A patch of methionines and branched hydrocarbon side chains, ringed by acids and bases, poses a double problem: a binder must shield the oily surface from water without leaving nearby charges buried and unpaired. Here that patch belonged to a winged helix-turn-helix DNA-binding protein from Bacteroidales, and the binder was a helical miniprotein of 80 residues.

The target sequence was: MNYNANVGNDVGNDMNDREMQLINLIRKEPKITAKDIANILNLSKRQCERIIADLKNKGMLSRRGTNRTGYWKVEDL

The starting binder was: SRTERRLRRLFRRIRRELRRASRRERRRIFRYAFLFLSNIEYEFPGRSFAEILRSRRFRRLLRKFERKVRAIARERRRRQ

Here is the predicted structure of the unmutated complex.
Amino acid sequence: MNYNANVGNDVGNDMNDREMQLINLIRKEPKITAKDIANILNLSKRQCERIIADLKNKGMLSRRGTNRTGYWKVEDL
Amino acid sequence: SRTERRLRRLFRRIRRELRRASRRERRRIFRYAFLFLSNIEYEFPGRSFAEILRSRRFRRLLRKFERKVRAIARERRRRQ
């Protein structure tokens, strides 16, 4: 019950779990690579990239900095 | 508890707001709810609901979420 954001939604529970796991990995390590995220969450490269793209499109995640100093920012509440 | 009642009132408010929300407003509400729940999971790993409700950090987070939801209603009223 702890994070049931899907009040009334039966289908999205697994996607919410992976999105939350990914966000929480980034909170712990903002410089984590998509490759490392995919390995930790047991996702393919494409699955991981799709989740990241969706979170960026929803305004929950952004890429900051330069190519050398890039990091992920979880947008603030 | 008092904090539990406050949380329940907030979710009742969210349901009311969603009935009237534009598509853009709905996306904002879902974004805030997602960010709220993800913060809880990050800050309170393995904690029971009762333990979370007693936390000052949770009450701060709940207040931030409340403000965001109320701002949507205020902005809507100003447009009308």
């Amino acid at each position: 019950m702890n994070y049931n954001a899907n009040v009334g939604n039966d289908v999205g529970n697994d996607m919410n779990d992976r999105e939350m796991q990914l966000i929480n990995l980034i909170r712990k390590e903002p410089k984590i690579t998509a490759k490392d995220i995919a390995n930790i969450l047991n996702l393919s490269k494409r699955q991981c990239e799709r989740i990241i793209a969706d979170l960026k499109n929803k305004g929950m995640l952004s890429r900051r900095g330069t190519n050398r100093t890039g990091y992920w920012k979880v947008e603030d509440l | 508890s008092r904090t539990e009642r406050r949380l329940r009132r907030l979710f009742r408010r969210i349901r009311r707001e969603l009935r009237r929300a534009s598509r853009r407003e709905r996306r904002r509400i879902f974004r805030y709810a997602f960010l709220f729940l993800s913060n809880i999971e990050y800050e309170f790993p393995g904690r029971s609901f009762a333990e979370i409700l007693r936390s000052r950090r949770f009450r701060r987070l709940l207040r931030k979420f409340e403000r965001k939801v109320r701002a949507i209603a205020r902005e809507r009223r100003r447009r009308q």

Every structure and every effect on binding was computed, not measured. Each round was compared with the parent, the best design up to that point, and only a superior variant replaced it. Substituted residues are always the binder's, and the residues they touch are the target's.

Round 1 put isoleucine in place of Phe36, glycine in place of Asn39, histidine in place of Glu41 and proline in place of Tyr42, all in helix 2. Phe36 had rested on target Leu77, Asn39 had hydrogen-bonded to Arg27, Glu41 had grazed Met20 and Asn24, and Tyr42 had covered Asn24, Arg27 and Lys28. The variant was far inferior by the score, and no reliable complex emerged. Glycine and proline both destabilize helices, so they may have undermined this contact-rich segment.

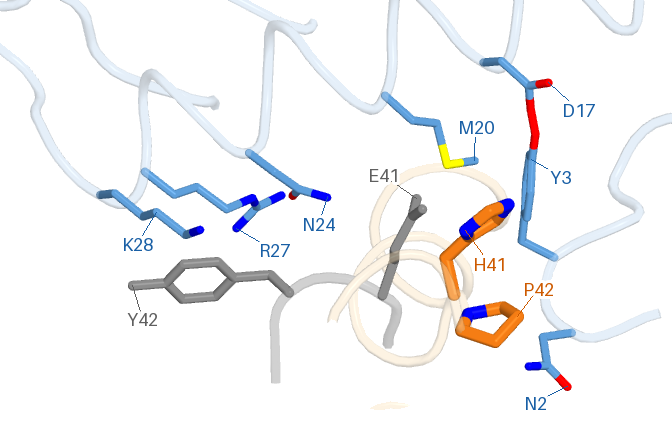
Proline in place of Tyr42 and histidine in place of Glu41, overlaid on the parent's pose near target Met20, Asn24 and Arg27, with old side chains gray, new ones orange and target residues blue. Each close-up shows one of several predicted models, with close polar atoms joined by dashes; a bond that most other predictions lack is treated as absent in the text.

Round 2 tried lysine in place of Arg31, proline in place of Tyr32, lysine in place of Asn39 and arginine in place of Lys68. Arg31 had lain against target Gly59 and Met60, Tyr32 and Lys68 against Leu77, and Asn39 had bonded to Arg27. By the score this was inferior. The binder could not be placed with confidence, perhaps because proline disturbed helix 2 or Lys39 brought a like charge toward Arg27.

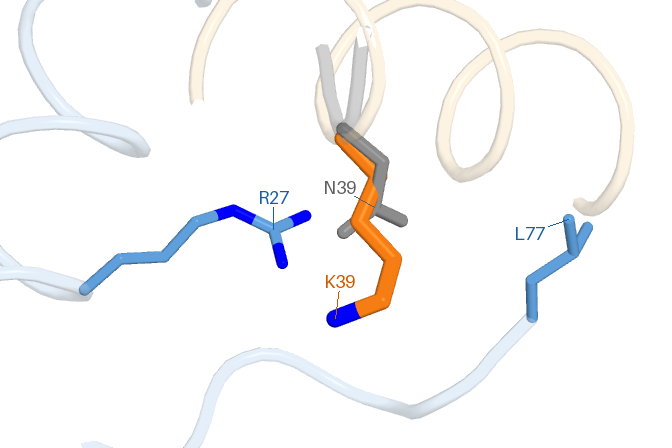
Lysine in place of Asn39, overlaid on the parent's pose, with target Arg27 and Leu77.

Round 3 made a single substitution in helix 2, asparagine in place of Phe30, whose ring had only brushed target Met60. It was superior by the score and became the parent. Asn30 itself just grazed Val11 and Met60, but binder Phe11 gained packing against Val7, and the backbone of Ser38 a hydrogen bond to Asn24. Removing a bulky, underused ring may have let the surrounding interface settle.

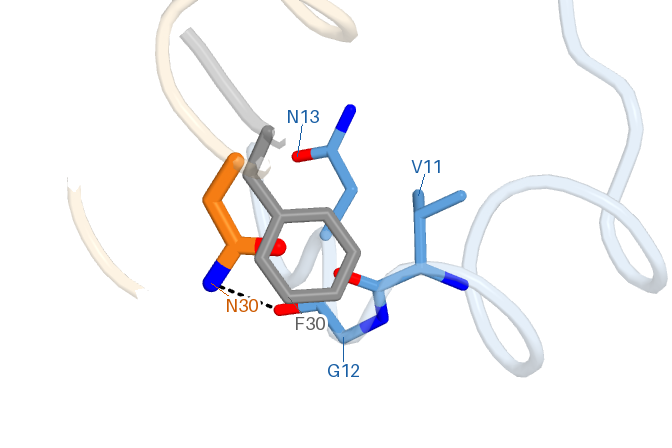
Asparagine in place of Phe30, near target Val11, Gly12 and Asn13.

Round 4 introduced leucine in place of Phe11, histidine in place of Phe49 and alanine in place of Leu61, in helices 1, 3 and 4. Phe11 had touched target Val7 and Leu61 had touched Leu77, while Phe49 had no steady partner. The result was inferior by the score. Leu11 met Asp10 and His49 met Met1 and Tyr3, but Ala61 hardly reached Leu77. The new contacts possibly failed to repay the loss of hydrophobic bulk.

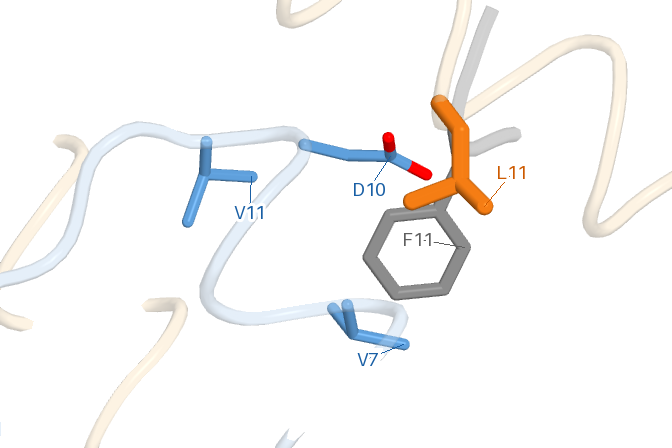
Leucine in place of Phe11, near target Val7, Asp10 and Val11.

Round 5 combined methionine in place of Leu18, phenylalanine in place of Leu37, valine in place of Leu61 and arginine in place of Lys68. Leu18 had contacted target Asp10, Leu37 had skimmed Val7 and Met20, and the other two had flanked Leu77. The score rated this far inferior. Phe37 reached Tyr3 and Arg68 bonded to the backbone of Leu77, whereas Met18 and Val61 made only faint contacts. Shortening residue 61 was again a possible cost, though not an isolated one.

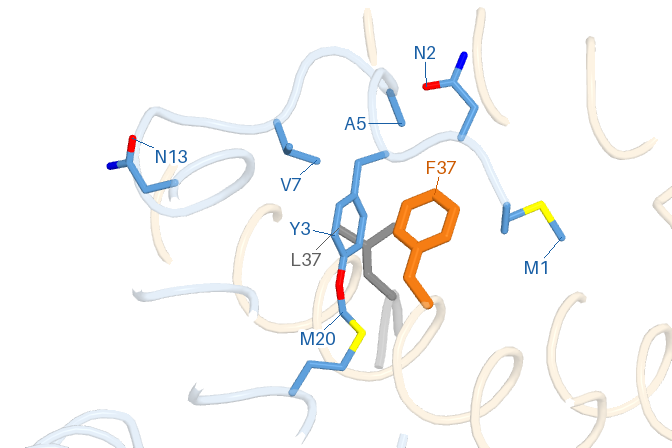
Phenylalanine in place of Leu37, near target Tyr3, Val7 and Met20.

Round 6 put methionine in place of Phe11, which had leaned on target Val7, and arginine in place of Glu41, which had scarcely reached Met20 and Asn24. The pair proved superior by the score and was carried forward. Met11 kept the Val7 contact, while Arg41 formed a salt bridge with Asp17 and lay against Met20. Binder Ile40 and Phe49 also gained Tyr3, although Arg31 lost a bond to the backbone of Lys58. Arginine plausibly suited this spot by offering a hydrocarbon stem to the methionine and a positive tip to the acid, but Met11 may have contributed too.

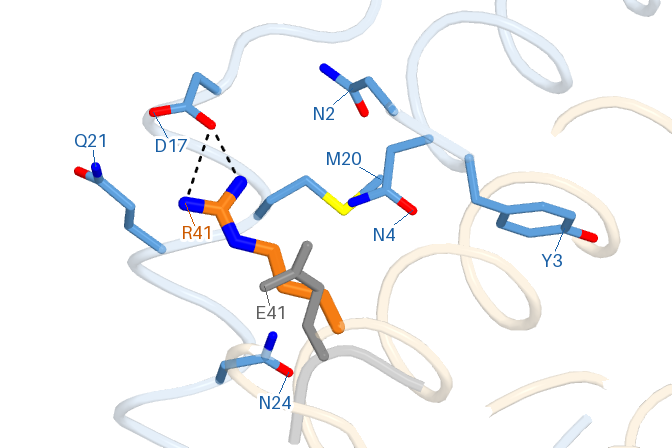
Arginine in place of Glu41, near target Asp17, Met20 and Asn24.

Round 7 altered helix 4, with leucine in place of Phe65 and glutamate in place of Lys68. Phe65 had pressed against target Leu77, which Lys68 touched lightly. This variant was far inferior by the score. Leu65 only grazed Leu77, Glu68 had no lasting partner, and binder Leu37 lost Tyr3. The acidic end of the target chain, including Glu75 and Asp76, may have repelled the new glutamate.

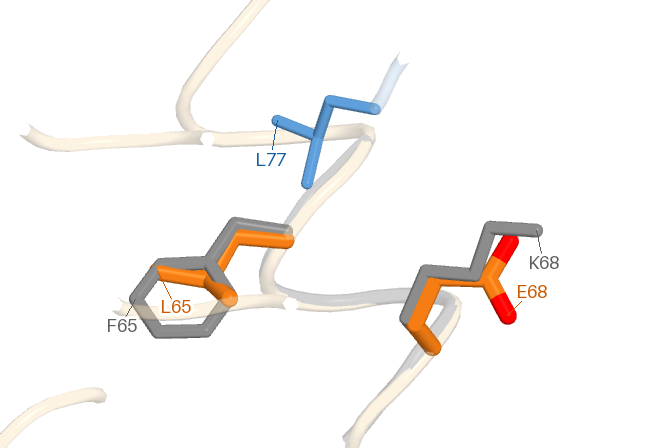
Leucine in place of Phe65 and glutamate in place of Lys68 near target Leu77, with the parent overlaid on the new pose.

Round 8 tested aspartate in place of Arg15, a salt-bridge partner of target Asp10, and leucine in place of Phe49, which had rested on Met1 and Tyr3. The variant was about level by the score, so the parent stayed. The salt bridge vanished, Leu49 barely reached Met1, and in a shifted pose binder Lys68 moved onto Leu77. Either the lost contacts mattered little or the shift made up for them.

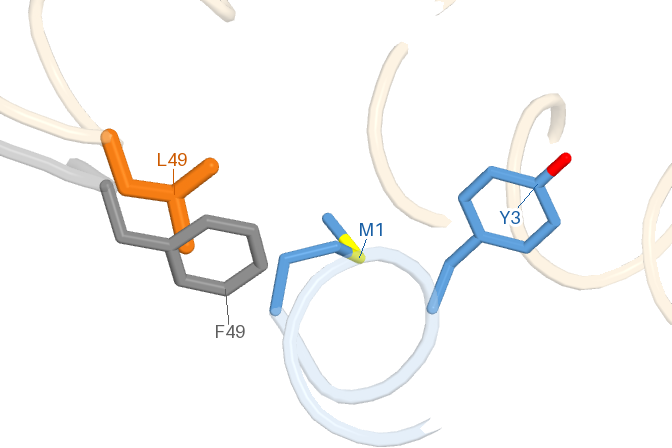
Leucine in place of Phe49, near target Met1 and Tyr3.

Round 9 brought methionine in place of Phe36, asparagine in place of Ser38, and valine in place of both Arg41 and Lys68. Ser38 had nestled against target Met20 while hydrogen-bonding to Asn24 and Arg27. Arg41 had paired with Asp17, and Phe36 and, faintly, Lys68 had touched Leu77. Far inferior by the score, the variant had no dependable pose. Valine could not preserve the salt bridge, and asparagine may have crowded the serine's niche.

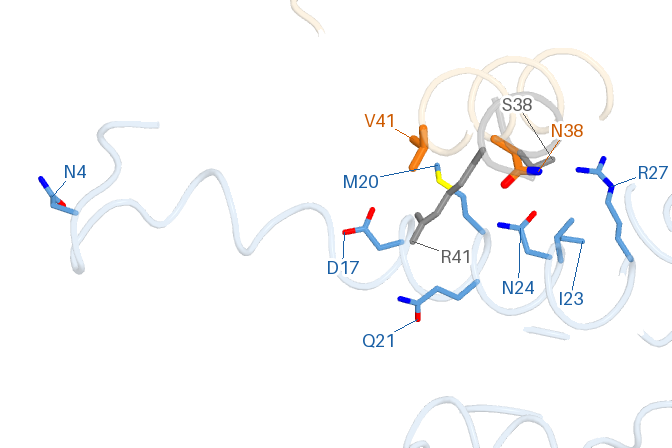
Asparagine in place of Ser38 and valine in place of Arg41, near target Asp17, Met20, Asn24 and Arg27.

Round 10 set tyrosine in place of Leu37, which had contacted target Tyr3, Val7 and Met20, and glutamate in place of Ser38, the partner of Met20, Asn24 and Arg27. The outcome was far inferior by the score, with no convincing arrangement of the two chains. Although glutamate can pair with arginine, position 38 probably offered too little room. The tyrosine's share could not be separated.

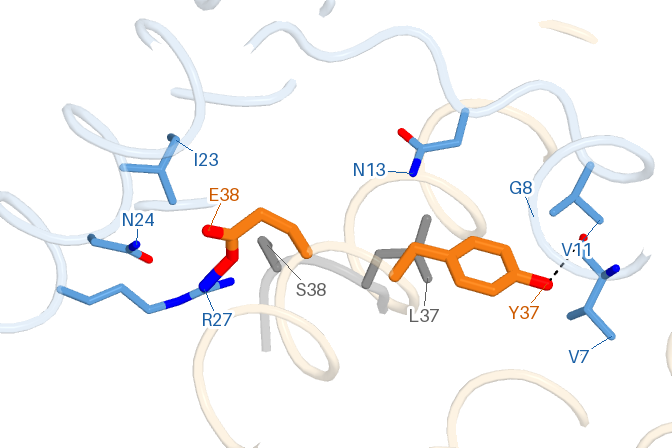
Tyrosine in place of Leu37 and glutamate in place of Ser38, near target Val7, Ile23, Asn24 and Arg27.

Round 11 used isoleucine in place of Leu37 and valine in place of Tyr42. The leucine had touched target Tyr3, Val7 and Met20, and the tyrosine Asn24, Arg27 and Lys28. By the score the variant was inferior. The binder shifted: Ile37 retained only Val7, Val42 met Met20, Ile23 and Arg27, and Arg31 left Gly59 and Met60. Both new side chains branch close to the backbone, which helices tend to disfavor, and valine probably could not span the surface the ring had covered.

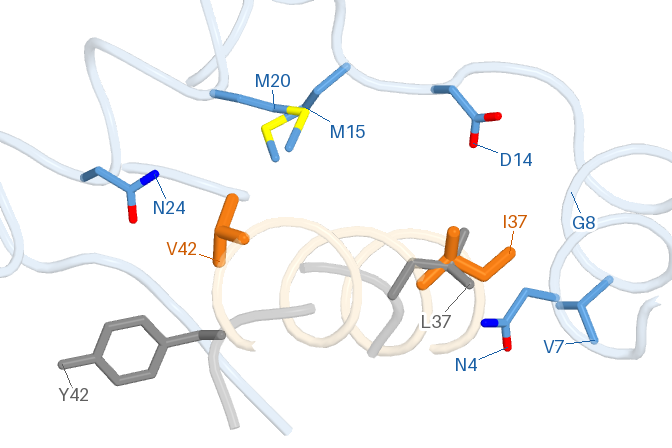
Valine in place of Tyr42 and isoleucine in place of Leu37, near target Val7, Met20 and Asn24.

Round 12 placed isoleucine in place of Leu7, glutamate in place of Asn39 and methionine in place of Lys68. Their respective target partners had been Tyr3, Arg27 and, marginally, Leu77. The design was far inferior by the score, and its position on the target was uncertain. The contacts did not explain this, since glutamate might have been expected to suit Arg27.

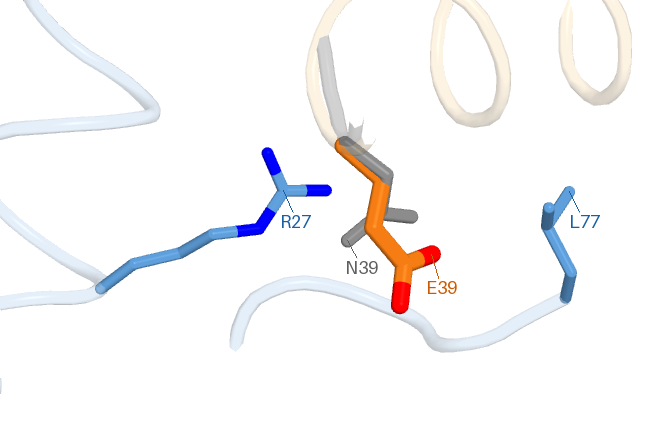
Glutamate in place of Asn39, with target Arg27 and Leu77.

Round 13 tried tyrosine in place of Leu18, lysine in place of Arg31 and phenylalanine in place of Leu37. Leu18 had met target Val11, Arg31 had met Gly59 and Met60, and Leu37 had met Tyr3, Val7 and Met20. This combination was superior by the score and became the parent. In a shifted pose, Tyr18 and binder Ile14 reached Val7, Lys31 kept the arginine's partners, and Phe37 covered Met1 and Tyr3, while binder Ile40 and Phe49 left Tyr3. The new rings may have fitted the target's N-terminal segment well together. Phe37 had also appeared in round 5, so it did not guarantee a gain.

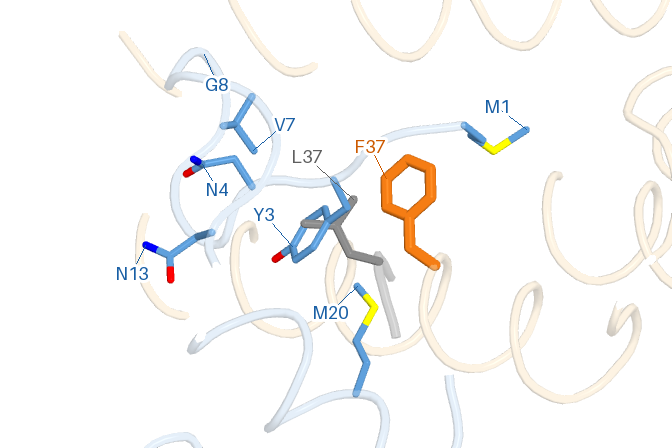
Phenylalanine in place of Leu37, near target Met1, Tyr3 and Val7.

Round 14 introduced tyrosine in place of Arg15, asparagine in place of Ser38 and threonine in place of Tyr42. Arg15 had skimmed target Val7, Ser38 had bonded to Asn24 and Arg27, and Tyr42 had covered those two and Lys28. The score marked the variant far inferior. Tyr15 met Met1, Asn38 bonded to the backbone of Asn13 and Met15, Thr42 bonded to Arg27, and binder Ile14 and Tyr18 lost Val7. The new hydrogen bonds apparently did not compensate for the displaced packing.

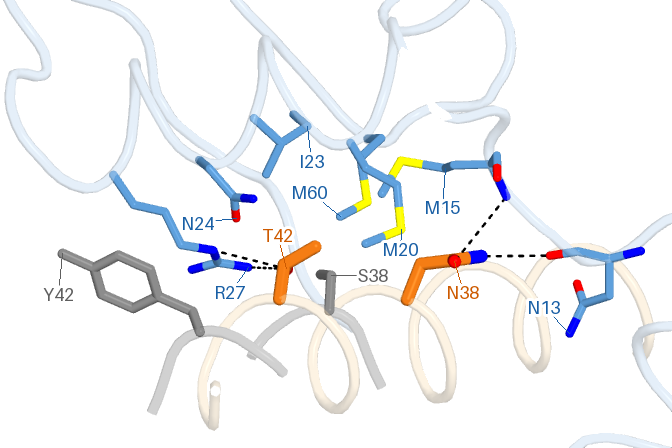
Asparagine in place of Ser38 and threonine in place of Tyr42, near target Asn13, Met15, Ile23 and Arg27.

Round 15 put arginine in place of Asn30, leucine in place of both Phe34 and Asn39, and glutamate in place of Leu35. Phe34 had sat among target Glu19, Met20, Ile23, Leu55 and Met60, and Leu35 against Met60, Glu75 and Leu77. Asn39 had bonded to Arg27, while Asn30 made only glancing contacts. The result was far inferior by the score, and no trustworthy complex was predicted. Leu34 likely underfilled the hydrophobic patch, Glu35 brought charge to oily and acidic neighbors, and Leu39 had no side-chain hydrogen bond to offer.

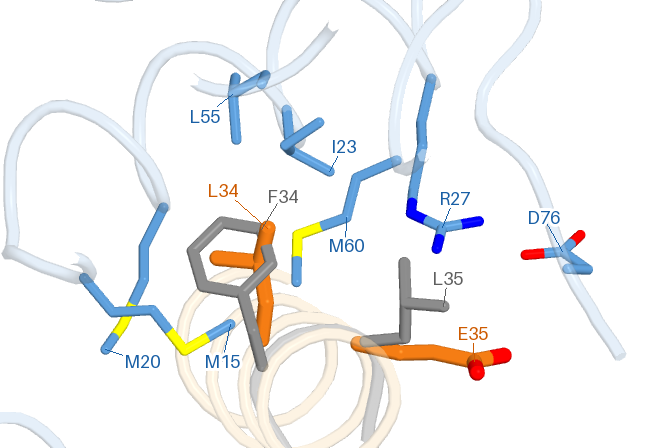
Leucine in place of Phe34 and glutamate in place of Leu35, near target Met20, Ile23, Leu55 and Met60.

Round 16 combined valine in place of Leu7, threonine in place of Ile14, tryptophan in place of Phe34 and alanine in place of Leu35. The first two had touched target Met1 and Val7 respectively, and the others had covered the patch around Met60. This was far inferior by the score and gave no settled pose. Tryptophan may have been too large for the site, while the other substitutions all removed hydrophobic surface.

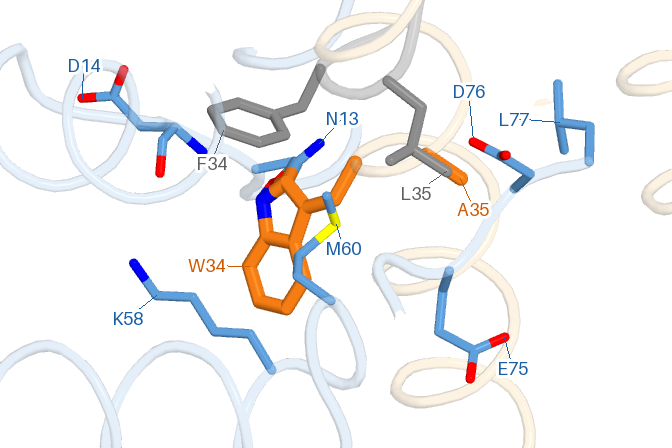
Tryptophan in place of Phe34 and alanine in place of Leu35, near target Lys58, Met60, Glu75 and Leu77.

Round 17 tested isoleucine in place of Lys68, which in this parent lay against target Leu77. The substitution was inferior by the score. Ile68 still met Leu77, but the pose moved, with binder Ile14 losing Val7 as other contacts formed nearby. The contacts gave no clear cause, though lysine's charge or flexibility may have suited the target's acidic tail.

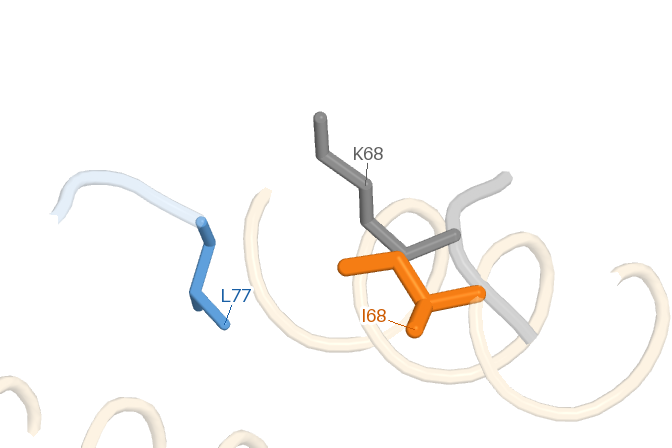
Isoleucine in place of Lys68, beside target Leu77.

Round 18 brought histidine in place of Arg13, aspartate in place of Asn30, glutamine in place of Asn39 and leucine in place of Phe65. Arg13 had lacked a steady partner, Asn30 had brushed target Ala5, Asn6, Val7 and Met60, Asn39 had bonded to Arg27, and Phe65 had grazed Leu77. The variant was superior by the score and was kept. Gln39 both bonded to Arg27 and lay along it, and the backbone of binder Ser38 regained a bond to that arginine, lost in round 13. The other new residues made little or no contact. Glutamine's longer reach was a plausible but unisolated cause, and the tolerance of Leu65 here pointed toward Glu68 as the trouble in round 7.

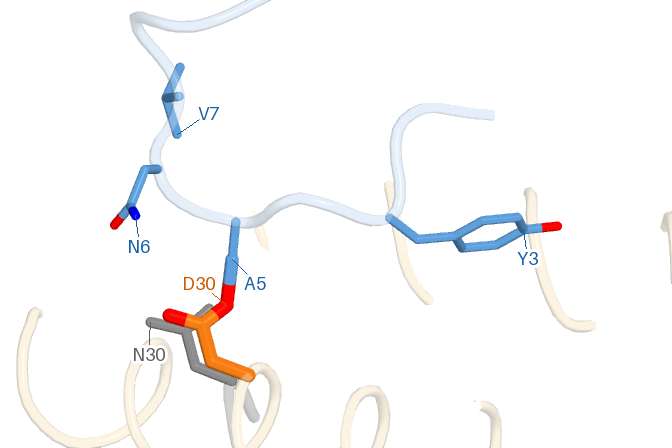
Aspartate in place of Asn30, near target Ala5, Asn6 and Val7.

The round 18 design was the best overall, far superior to the start by the score and with a confidently predicted interface. It carried the new residues Met11, His13, Tyr18, Asp30, Lys31, Phe37, Gln39, Arg41 and Leu65.

Its sequence was: SRTERRLRRLMRHIRREYRRASRRERRRIDKYAFLFFSQIRYEFPGRSFAEILRSRRFRRLLRKLERKVRAIARERRRRQ

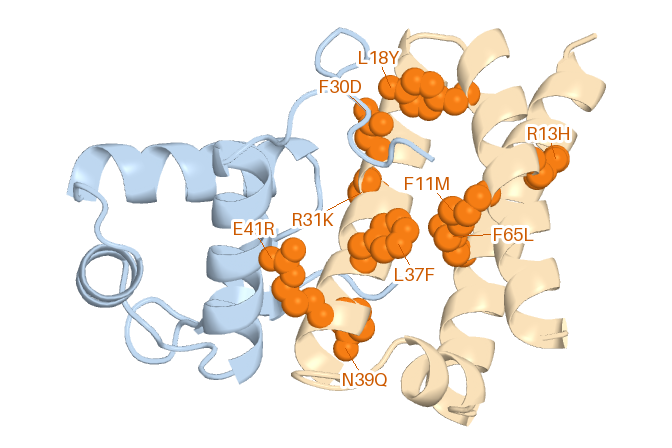
The final complex, with the target pale blue, the binder pale orange and side chains that differ from the start as orange spheres.

The predictions favored an interface carried by binder helix 2. Phe34 and Leu35 supplied hydrophobic cover around target Met60, while a small Ser38, a neutral amide at 39 and an aromatic Tyr42 surrounded target Arg27. A long, positive side chain at 41 reached target Asp17. At the edges, Met11, Tyr18 and Phe37 covered target Tyr3 and Val7, and Tyr32, Phe36 and Lys64 enclosed target Leu77. A small polar residue was preferred to phenylalanine at 30, and every variant that gave up Lys68 was inferior. Mostly on the evidence of combined substitutions, the predictions argued against proline or glycine in helix 2, resizing Phe34, shrinking or charging Leu35, enlarging Ser38, putting either charge at 39, and trading the ring of Tyr42 for a short side chain.